# Substitutions in a nanobody against glycine cleavage system H protein

Target, glycine cleavage system H protein from Bdellovibrionales: MGFHVPEDLYYTKEHEWAQVDENIVTVGLTEFAQDQLGEVVYVDLPEEGQKVTQGQTFGVVESVKAVSDLFAPVSGTVIEVNSSLLDDPSSLNDDPNNDGWLVRIEMDSEKELANLLRAPEYKKLISEK

Starting nanobody (VHH): QVQLVESGGGLVQAGGSLRLSCAASGFTISGRRIAWYRQAPGKEREWVAAINLKRGTIKYADSVKGRFTISRDNAKNTVYLQMNSLKPEDTAVYYCYVYIGASYWGQGTQVTVSA

Predicted complex (target, then binder):
């Protein structure tokens, strides 16, 4: 049972992925996370301009069987929110690494990336579950 | 302090009806999404229905569509779940839920449906 774990991303222990492009970080849920949650019925995301802190909750995802907090991979300011998820969150299940992105954060410091996992470490984390 | 209190549960025969209430305090339900979940003994918690008062939308789990109706009374700061055509499979503790910077759950109300 293998999940797709792109090599170019950073990962949290709470199963968020982070794509870094200069100082802009795009955040989503991993394929493993959406599989564990089941069918997503709602997501609550912050507003543009809101500050977030690494390791702290920035939103929530509700599924048919669970409620799970969303944790910020880096500290910064939310500059874009995937508003399509507010109407129809199915992309979180169907295309978690692409259309299922959650927010984009302008990060405060690249130094926080050292606290995140890369693909080999994340693959090990989810294989032990 | 944010608080949700469920009431209206009880014992009812199959085919009967109950109306659950979720009374909110510490916040106004207007502009919020309030959801109902349920949990039967030995089973995982299950989403049942939600009313999004900000977006004006209502959604139901497939297992309850056509039998349950979610509504609200803004003056009483209360959300309701009208449960009709109850089945033994609906037996569970019913919880209401809101997210406002953090997750808040009520204490739950027991619904028991006998054959």
């Amino acid at each position: 049972m293998g999940f797709h774990v792109p090599e170019d991303l950073y990962y949290t222990k709470e199963h968020e992925w982070a794509q870094v492009d200069e100082n802009i970080v795009t955040v989503g849920l991993t394929e493993f996370a959406q599989d564990q949650l089941g069918e997503v019925v709602y997501v609550d995301l912050p507003e543009e301009g809101q500050k977030v802190t690494q390791g702290q909750t920035f939103g929530v995802v509700e599924s048919v069987k669970a409620v799970s907090d969303l944790f910020a991979p880096v500290s910064g300011t939310v500059i874009e929110v995937n508003s399509s998820l507010l109407d129809d969150p199915s992309s979180l299940n169907d295309d978690p690494n692409n259309d299922g992105w959650l927010v984009r954060i302008e990060m405060d410091s690249e130094k926080e990336l050292a606290n995140l996992l890369r693909a080999p470490e994340y693959k090990k984390l989810i294989s032990e579950k | 302090q944010v608080q949700l209190v469920e009431s209206g549960g009880g014992l009812v025969q199959a085919g009967g009806s109950l109306r659950l209430s979720c009374a909110a305090s510490g916040f106004t339900i207007s502009g919020r999404r309030i959801a109902w979940y349920r949990q039967a003994p030995g089973k995982e918690r299950e989403w049942v229905a939600a009313i999004n008062l900000k977006r004006g939308t209502i959604k139901y789990a497939d297992s309850v569509k056509g039998r349950f109706t979610i509504s609200r009374d803004n003056a009483k700061n209360t959300v309701y779940l009208q449960m009709n055509s109850l089945k033994p499979e609906d037996t569970a503790v019913y919880y209401c839920y809101v997210y406002i910077g953090a997750s808040y759950w009520g204490q739950g109300t027991q619904v028991t449906v006998s054959a």

The site consists mainly of target strand residues V41–D44, F58–S63 and A66–D69, with the V64–K65 loop and helical L86. Numbering is sequential along each chain, not by an antibody scheme.

In the starting binder, R33 of CDR1 lies against target Y42 and forms a salt bridge with E62, while R55 of CDR2 reaches target L86 and D87. In CDR3, Y97 contacts target E62 and V67, and Y99 covers target D44, G59 and V60. Framework residues Y37 and W105 also meet target V67, and W47 meets target V41 and V64.

All structures here, and every gain, loss or tie, come from computation rather than measurement. Each design carries substitutions in the binder and is compared with the baseline, the best design up to that point.

## R33→Y + L53→F

R33→Y + L53→F ranks far lower than the starting nanobody, which remains the baseline. The complex cannot be modelled reliably, so the new contacts are unknown. Tyrosine lacks the charge that pairs R33 with target E62, a plausible cause, although CDR2 position 53, previously without a stable contact, changes too.

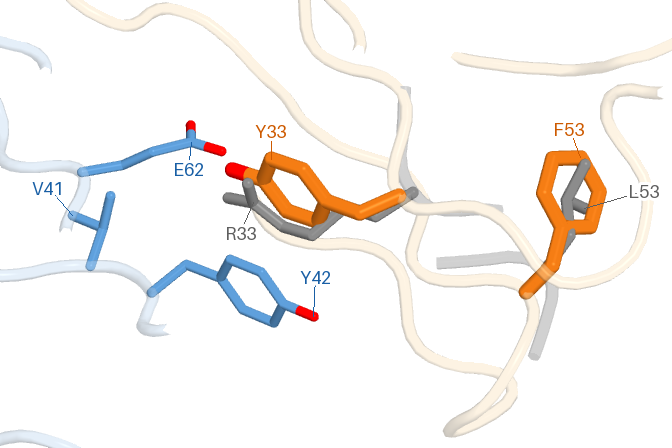
R33→Y + L53→F overlaid on the baseline pose near target V41, Y42 and E62, with old side chains gray, new ones orange and target residues blue. Throughout, dashed lines are the polar contacts of just the one model drawn; some don't hold up in repeat predictions, and the text doesn't count them.

## R33→Y + Y99→W

R33→Y + Y99→W is predicted to be strongly deleterious and is discarded. Again no dependable pose emerges. The shared R33→Y points toward the missing salt bridge with target E62, but this design cannot show how tryptophan itself suits the surface at target D44, G59 and V60.

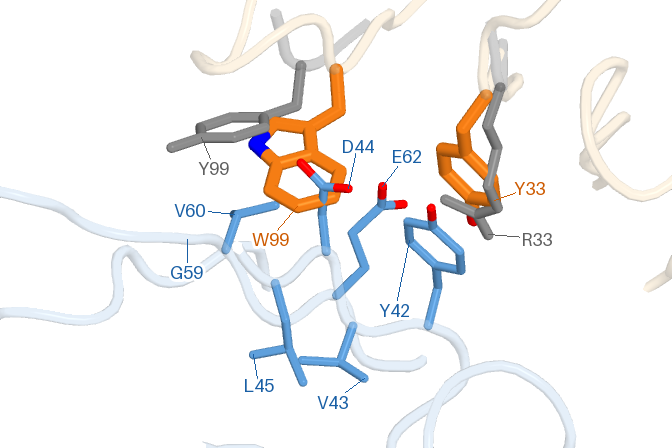
R33→Y + Y99→W overlaid on the baseline pose near target Y42, D44, V60 and E62.

## S103→I

S103→I is predicted to strengthen binding and becomes the baseline. Serine at this CDR3 position only grazes target V60, V67 and D69, whereas isoleucine sits firmly against both valines. Burying these nonpolar side chains together probably explains the gain.

Polar contacts also shift. Binder Y97 takes over a hydrogen bond to target E62 from Y37, which now bonds to the backbone of target S63. Binder framework residue E44 gains a salt bridge with target K65.

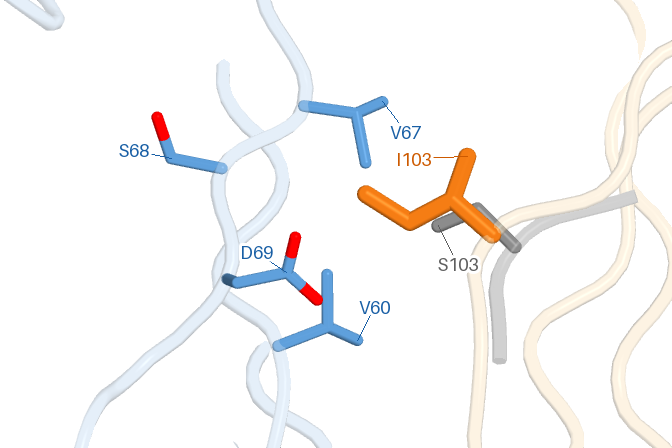
S103→I beside target V60, V67, S68 and D69.

## R33→V + Y99→L

Predicted affinity falls sharply with R33→V + Y99→L, and the baseline stands. The binder has no reliable placement. Valine cannot form a salt bridge with target E62, and leucine lacks the hydroxyl of Y99, which in this baseline hydrogen-bonds to the backbone of target G59. Either loss could matter.

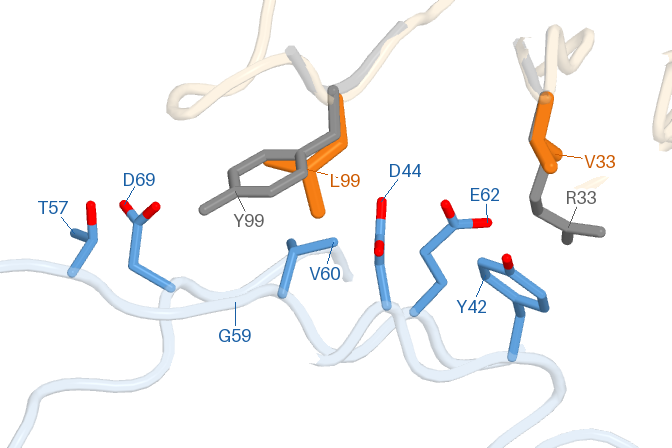
R33→V + Y99→L overlaid on the baseline pose near target Y42, G59, V60 and E62.

## Y99→W + A102→G

Y99→W + A102→G is predicted to be neutral and is not adopted. Tryptophan retains contact with target D44, G59 and V60, extends to F58, and exchanges the hydrogen bond to G59 for one to D69. Binder G102 in CDR3 only brushes target D69, where alanine has no stable contact. The broader coverage brings no net advantage in this pairing.

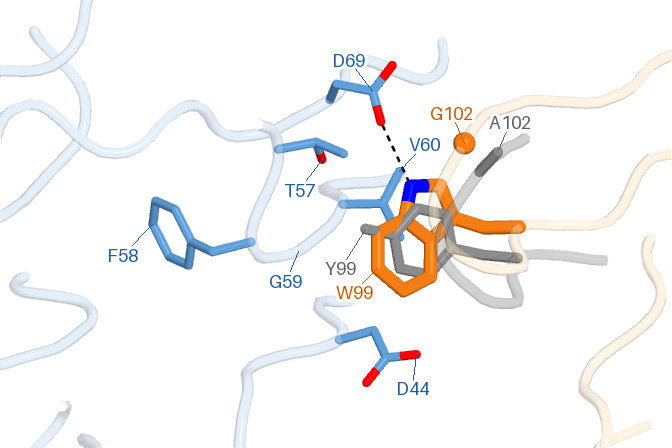
Y99→W + A102→G beside target D44, F58, G59, V60 and D69.

## N52→D + Y99→W

N52→D + Y99→W ranks higher, and both substitutions enter the baseline. W99 again reaches target F58 and hydrogen-bonds to D69, as suits a broad indole ring with an NH donor. In CDR2, D52 remains as marginal to target Y42 as asparagine is.

Elsewhere, the binder's G101 backbone bonds to target T57, R33 closes against target E62 and I103 reaches target S68, while W47 loses contact with target V41. Since Y99→W is neutral with a different partner, the gain cannot be assigned to tryptophan alone.

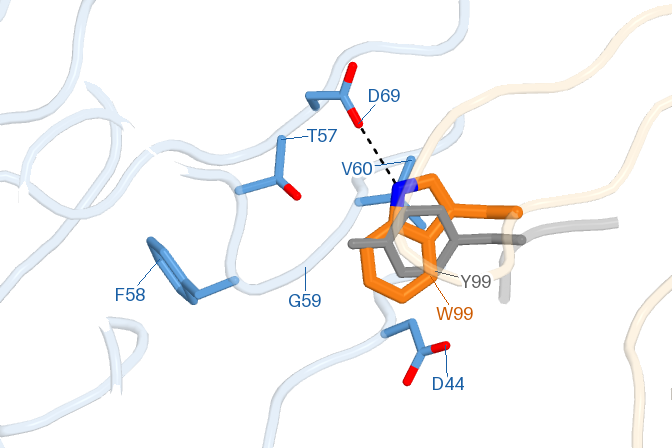
Y99→W beside target D44, T57, F58, G59, V60 and D69.

## L53→M + A102→G

L53→M + A102→G is predicted to be beneficial, and the pair is carried forward. Neither leucine nor methionine at 53 engages the target consistently, and glycine at 102, like alanine, only skims target D69. The backbone hydrogen bond from binder G101 to target T57 disappears. The contacts do not explain the improvement.

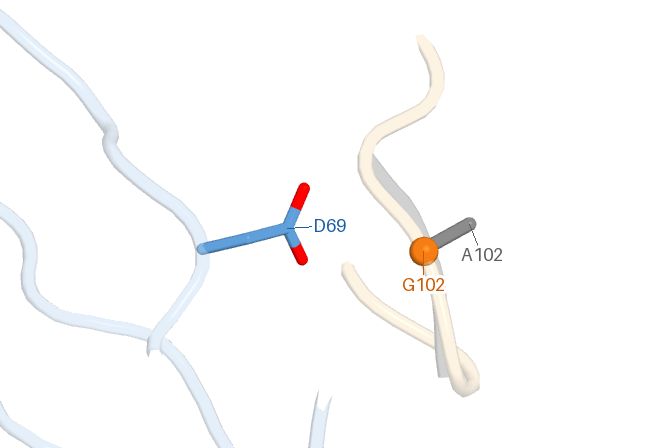
A102→G beside target D69.

## R32→N + I100→L

R32→N + I100→L leaves predicted affinity essentially unchanged, so the baseline stays. Neither position 32 in CDR1 nor position 100 in CDR3 has a lasting target contact before or after. This probably explains why removing a charge and reshaping a nonpolar side chain are tolerated.

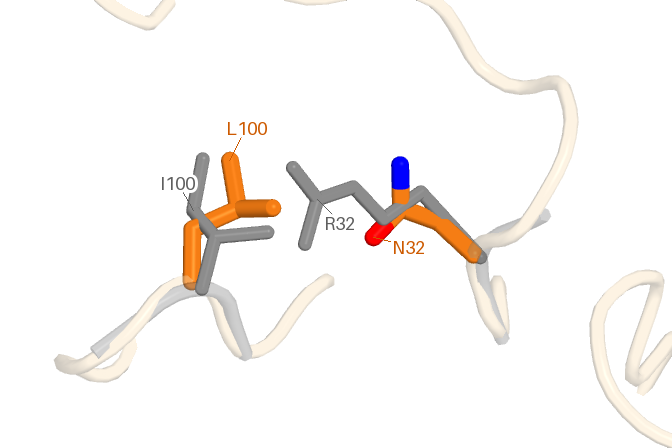
R32→N + I100→L, with no target residue close enough to be drawn.

## K54→L + G101→L

K54→L + G101→L is predicted to weaken binding and is dropped. Leucine at CDR2 position 54 gives up a faint contact with target E47, and leucine at 101 engages target T57 no better than glycine does. Losing a positive charge near an acidic target, or glycine's backbone freedom, may be responsible, but the contacts change too little to say.

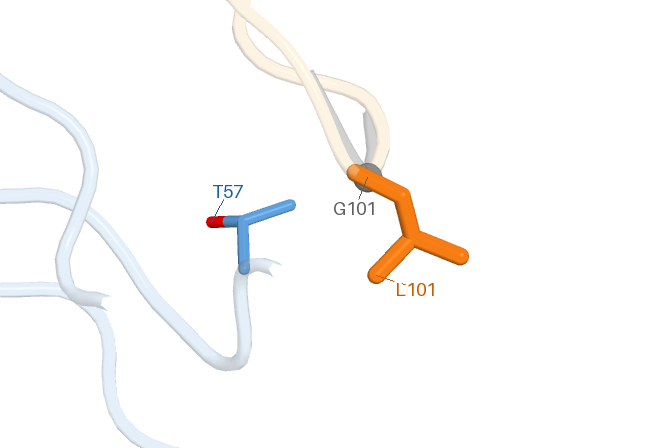
G101→L beside target T57.

## A35→N + G102→R

A35→N + G102→R ranks far below the baseline and is set aside. Binder positions 35 and 102 remain on the fringes of target E62 and D69, respectively, and the new arginine forms no salt bridge. Binder G101 regains its bond to target T57, but R33 loses its close fit against target E62. Asparagine may disturb that neighborhood, though these modest changes do not clearly account for so large a drop.

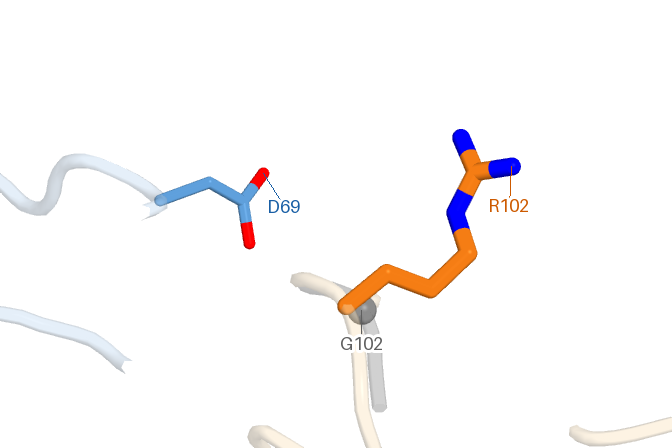
G102→R beside target D69.

## W99→H + I103→V

W99→H + I103→V is predicted to weaken binding greatly and is not kept. Histidine preserves the hydrogen bond to target D69 and the contact with V60, but no longer covers D44, F58 or G59. Valine holds only target V67, whereas I103 in this baseline also spans V60, S68 and D69. Both side chains shrink, and the result suggests that the hydrogen bond cannot compensate for the lost surface.

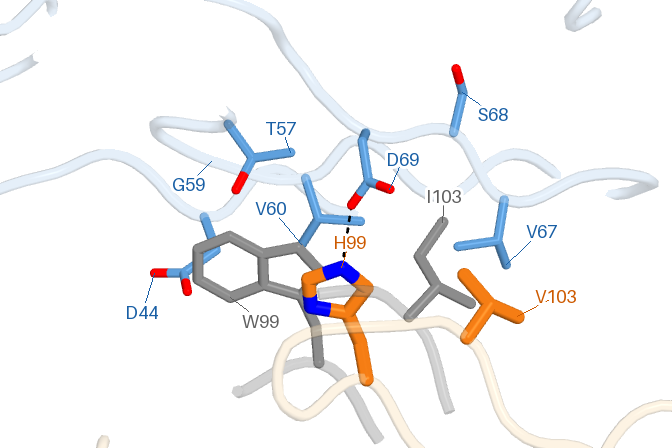
W99→H + I103→V beside target D44, G59, V60, V67, S68 and D69.

## R55→K + W99→V

With R55→K + W99→V, predicted affinity falls steeply and the baseline is retained. Lysine keeps the hydrogen bond that R55 makes in this baseline to the backbone of target L86, but loses arginine's close contact with target Y42 and L86. Valine at 99 reaches only target V60 and cannot bond to D69.

Binder Y37 gains contacts with target K65 and A66, while R33 and I103 each lose some of theirs. The interface thins in several places, so neither substitution can be singled out.

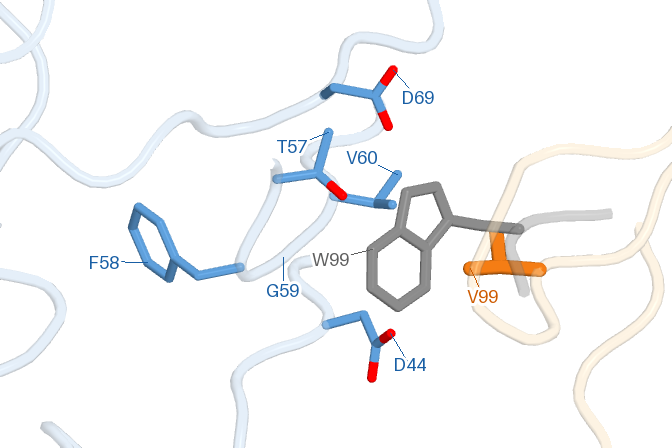
W99→V beside target D44, F58, G59, V60 and D69.

## R33→E + G102→L

R33→E + G102→L is predicted to be highly deleterious and is rejected. No trustworthy complex is obtained. Glutamate would put a negative charge next to target E62, replacing attraction with likely repulsion. The added bulk at binder position 102 may also contribute.

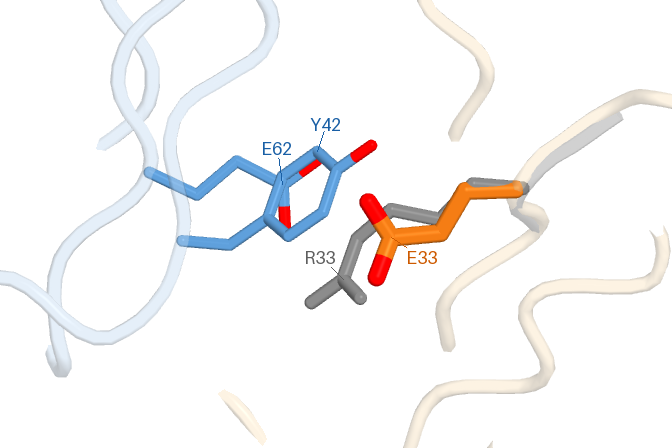
R33→E overlaid on the baseline pose near target Y42 and E62.

## G102→T + I103→W

G102→T + I103→W ranks much lower, leaving the baseline in place. The binding arrangement is too uncertain to yield contacts. Tryptophan may be too large for the space isoleucine occupies over target V60 and V67, or β-branched threonine may constrain CDR3.

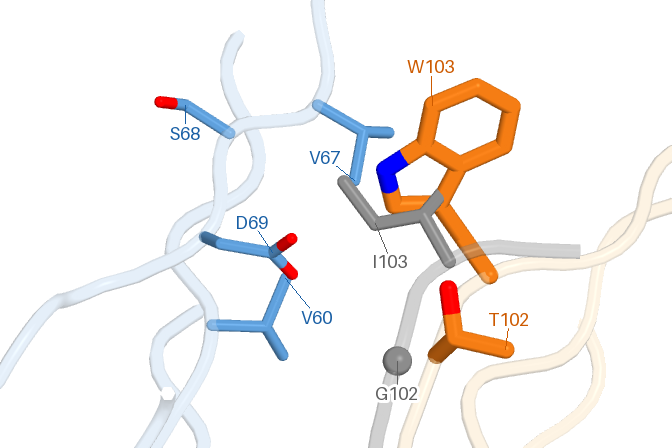
G102→T + I103→W near target V60, V67, S68 and D69.

## D52→K + G102→N

Predicted affinity falls markedly for D52→K + G102→N, which is not adopted. Lysine gains a hydrogen bond to target Y42, the binder's G101 backbone bonds to target T57, and asparagine stays peripheral to target D69. These contacts do not explain the decline. Reversing the charge near binder R33 and R55, or replacing the flexible glycine, are possible causes.

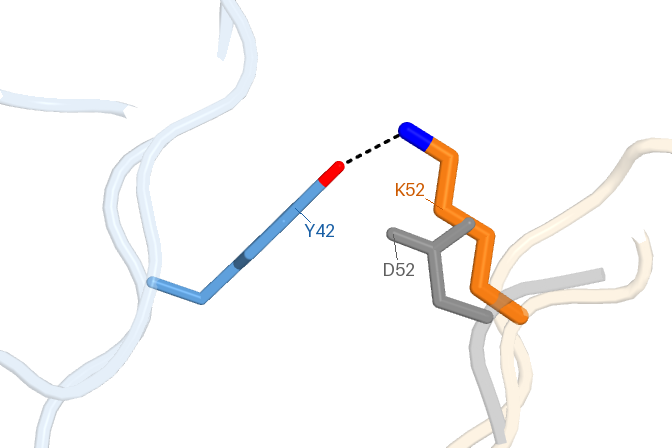
D52→K beside target Y42.

## R32→N

R32→N alone ranks level with the baseline and does not replace it. Position 32 still has no persistent target contact. Target D44 gains a salt bridge with binder K54 and loses contact with binder W99. Together with the earlier neutral pair, this suggests that I100→L also has little effect.

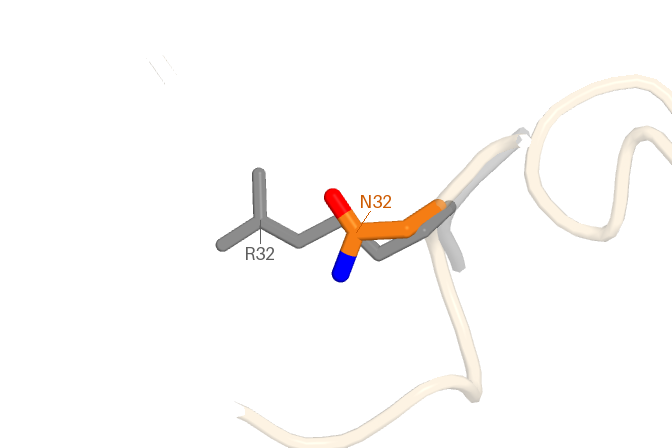
R32→N, with no target residue close enough to be drawn.

## G31→T + I103→S

G31→T + I103→S is predicted to weaken binding substantially and is discarded. Position 31 in CDR1 makes no stable contact with either side chain. Serine at 103 hydrogen-bonds to target D69 but gives up the nonpolar contact with V60 and V67. The hydrogen bond to target E62 reverts from binder Y97 to Y37, and R33 fits less closely against that glutamate. Because S103→I is beneficial alone, its reversal is the likelier cause.

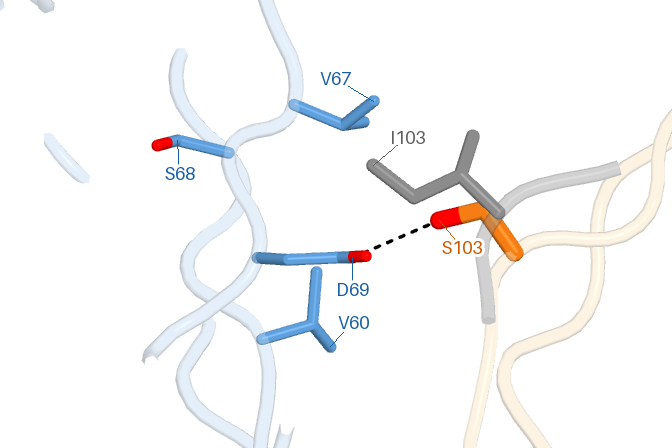
I103→S beside target V60, V67, S68 and D69.

## W99→L + I103→F

W99→L + I103→F ranks far lower, and the baseline holds. Leucine keeps target D44 and V60 but loses F58, G59 and the hydrogen bond to D69. Phenylalanine meets the same target residues as isoleucine, and binder D52 gains a hydrogen bond to target Y42. The visible losses are at position 99, although a poorer fit of phenylalanine cannot be excluded.

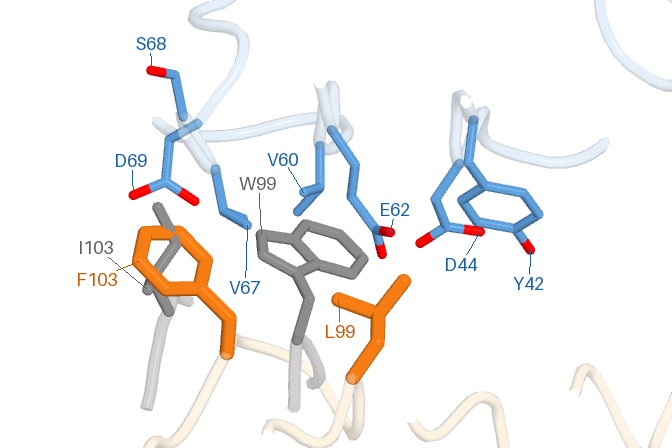
W99→L + I103→F beside target D44, V60, V67, S68 and D69.

## Final design

The best design combines N52→D + L53→M + Y99→W + A102→G + S103→I. It ranks far higher than the starting nanobody, and its interface is predicted with confidence.

Final sequence: QVQLVESGGGLVQAGGSLRLSCAASGFTISGRRIAWYRQAPGKEREWVAAIDMKRGTIKYADSVKGRFTISRDNAKNTVYLQMNSLKPEDTAVYYCYVWIGGIYWGQGTQVTVSA

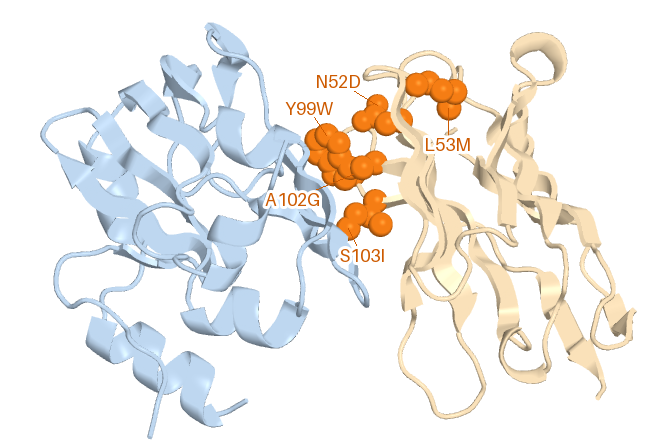
The final complex, with the target pale blue, the binder pale orange and side chains that differ from the start shown as orange spheres.

## What the target asks of a binder

The predictions favor nonpolar coverage of target V60 and V67, flanked by polar partners for target E62 and D69. Isoleucine at binder position 103 has the clearest support, as the only beneficial substitution tested alone. Position 99 favors a large aromatic side chain, with tryptophan spanning target D44 and F58–V60 and bonding to D69. Designs with histidine, valine or leucine there all rank far lower, though each carries a second substitution.

The models also favor arginine at 33, against target Y42 and E62. Every design replacing it lacks a reliable pose, again always alongside another change. Binder R55 covers target Y42 and L86, and a design with lysine there loses that coverage. Binder Y37, W47, Y97 and W105 supply aromatic contacts along target E62–V67, and binder E44 pairs with target K65, but none of these is varied.

At the periphery, binder position 32 tolerates asparagine and position 100 appears to tolerate leucine. D52, M53 and G102 are favored only in combination, without a clear explanation from their contacts. The predictions argue against removing the charge at 33, shrinking 99 or 103, and, more tentatively, placing aromatics at 103 or larger side chains at 101 and 102. New hydrogen bonds do not rescue the designs that give up close side-chain contact.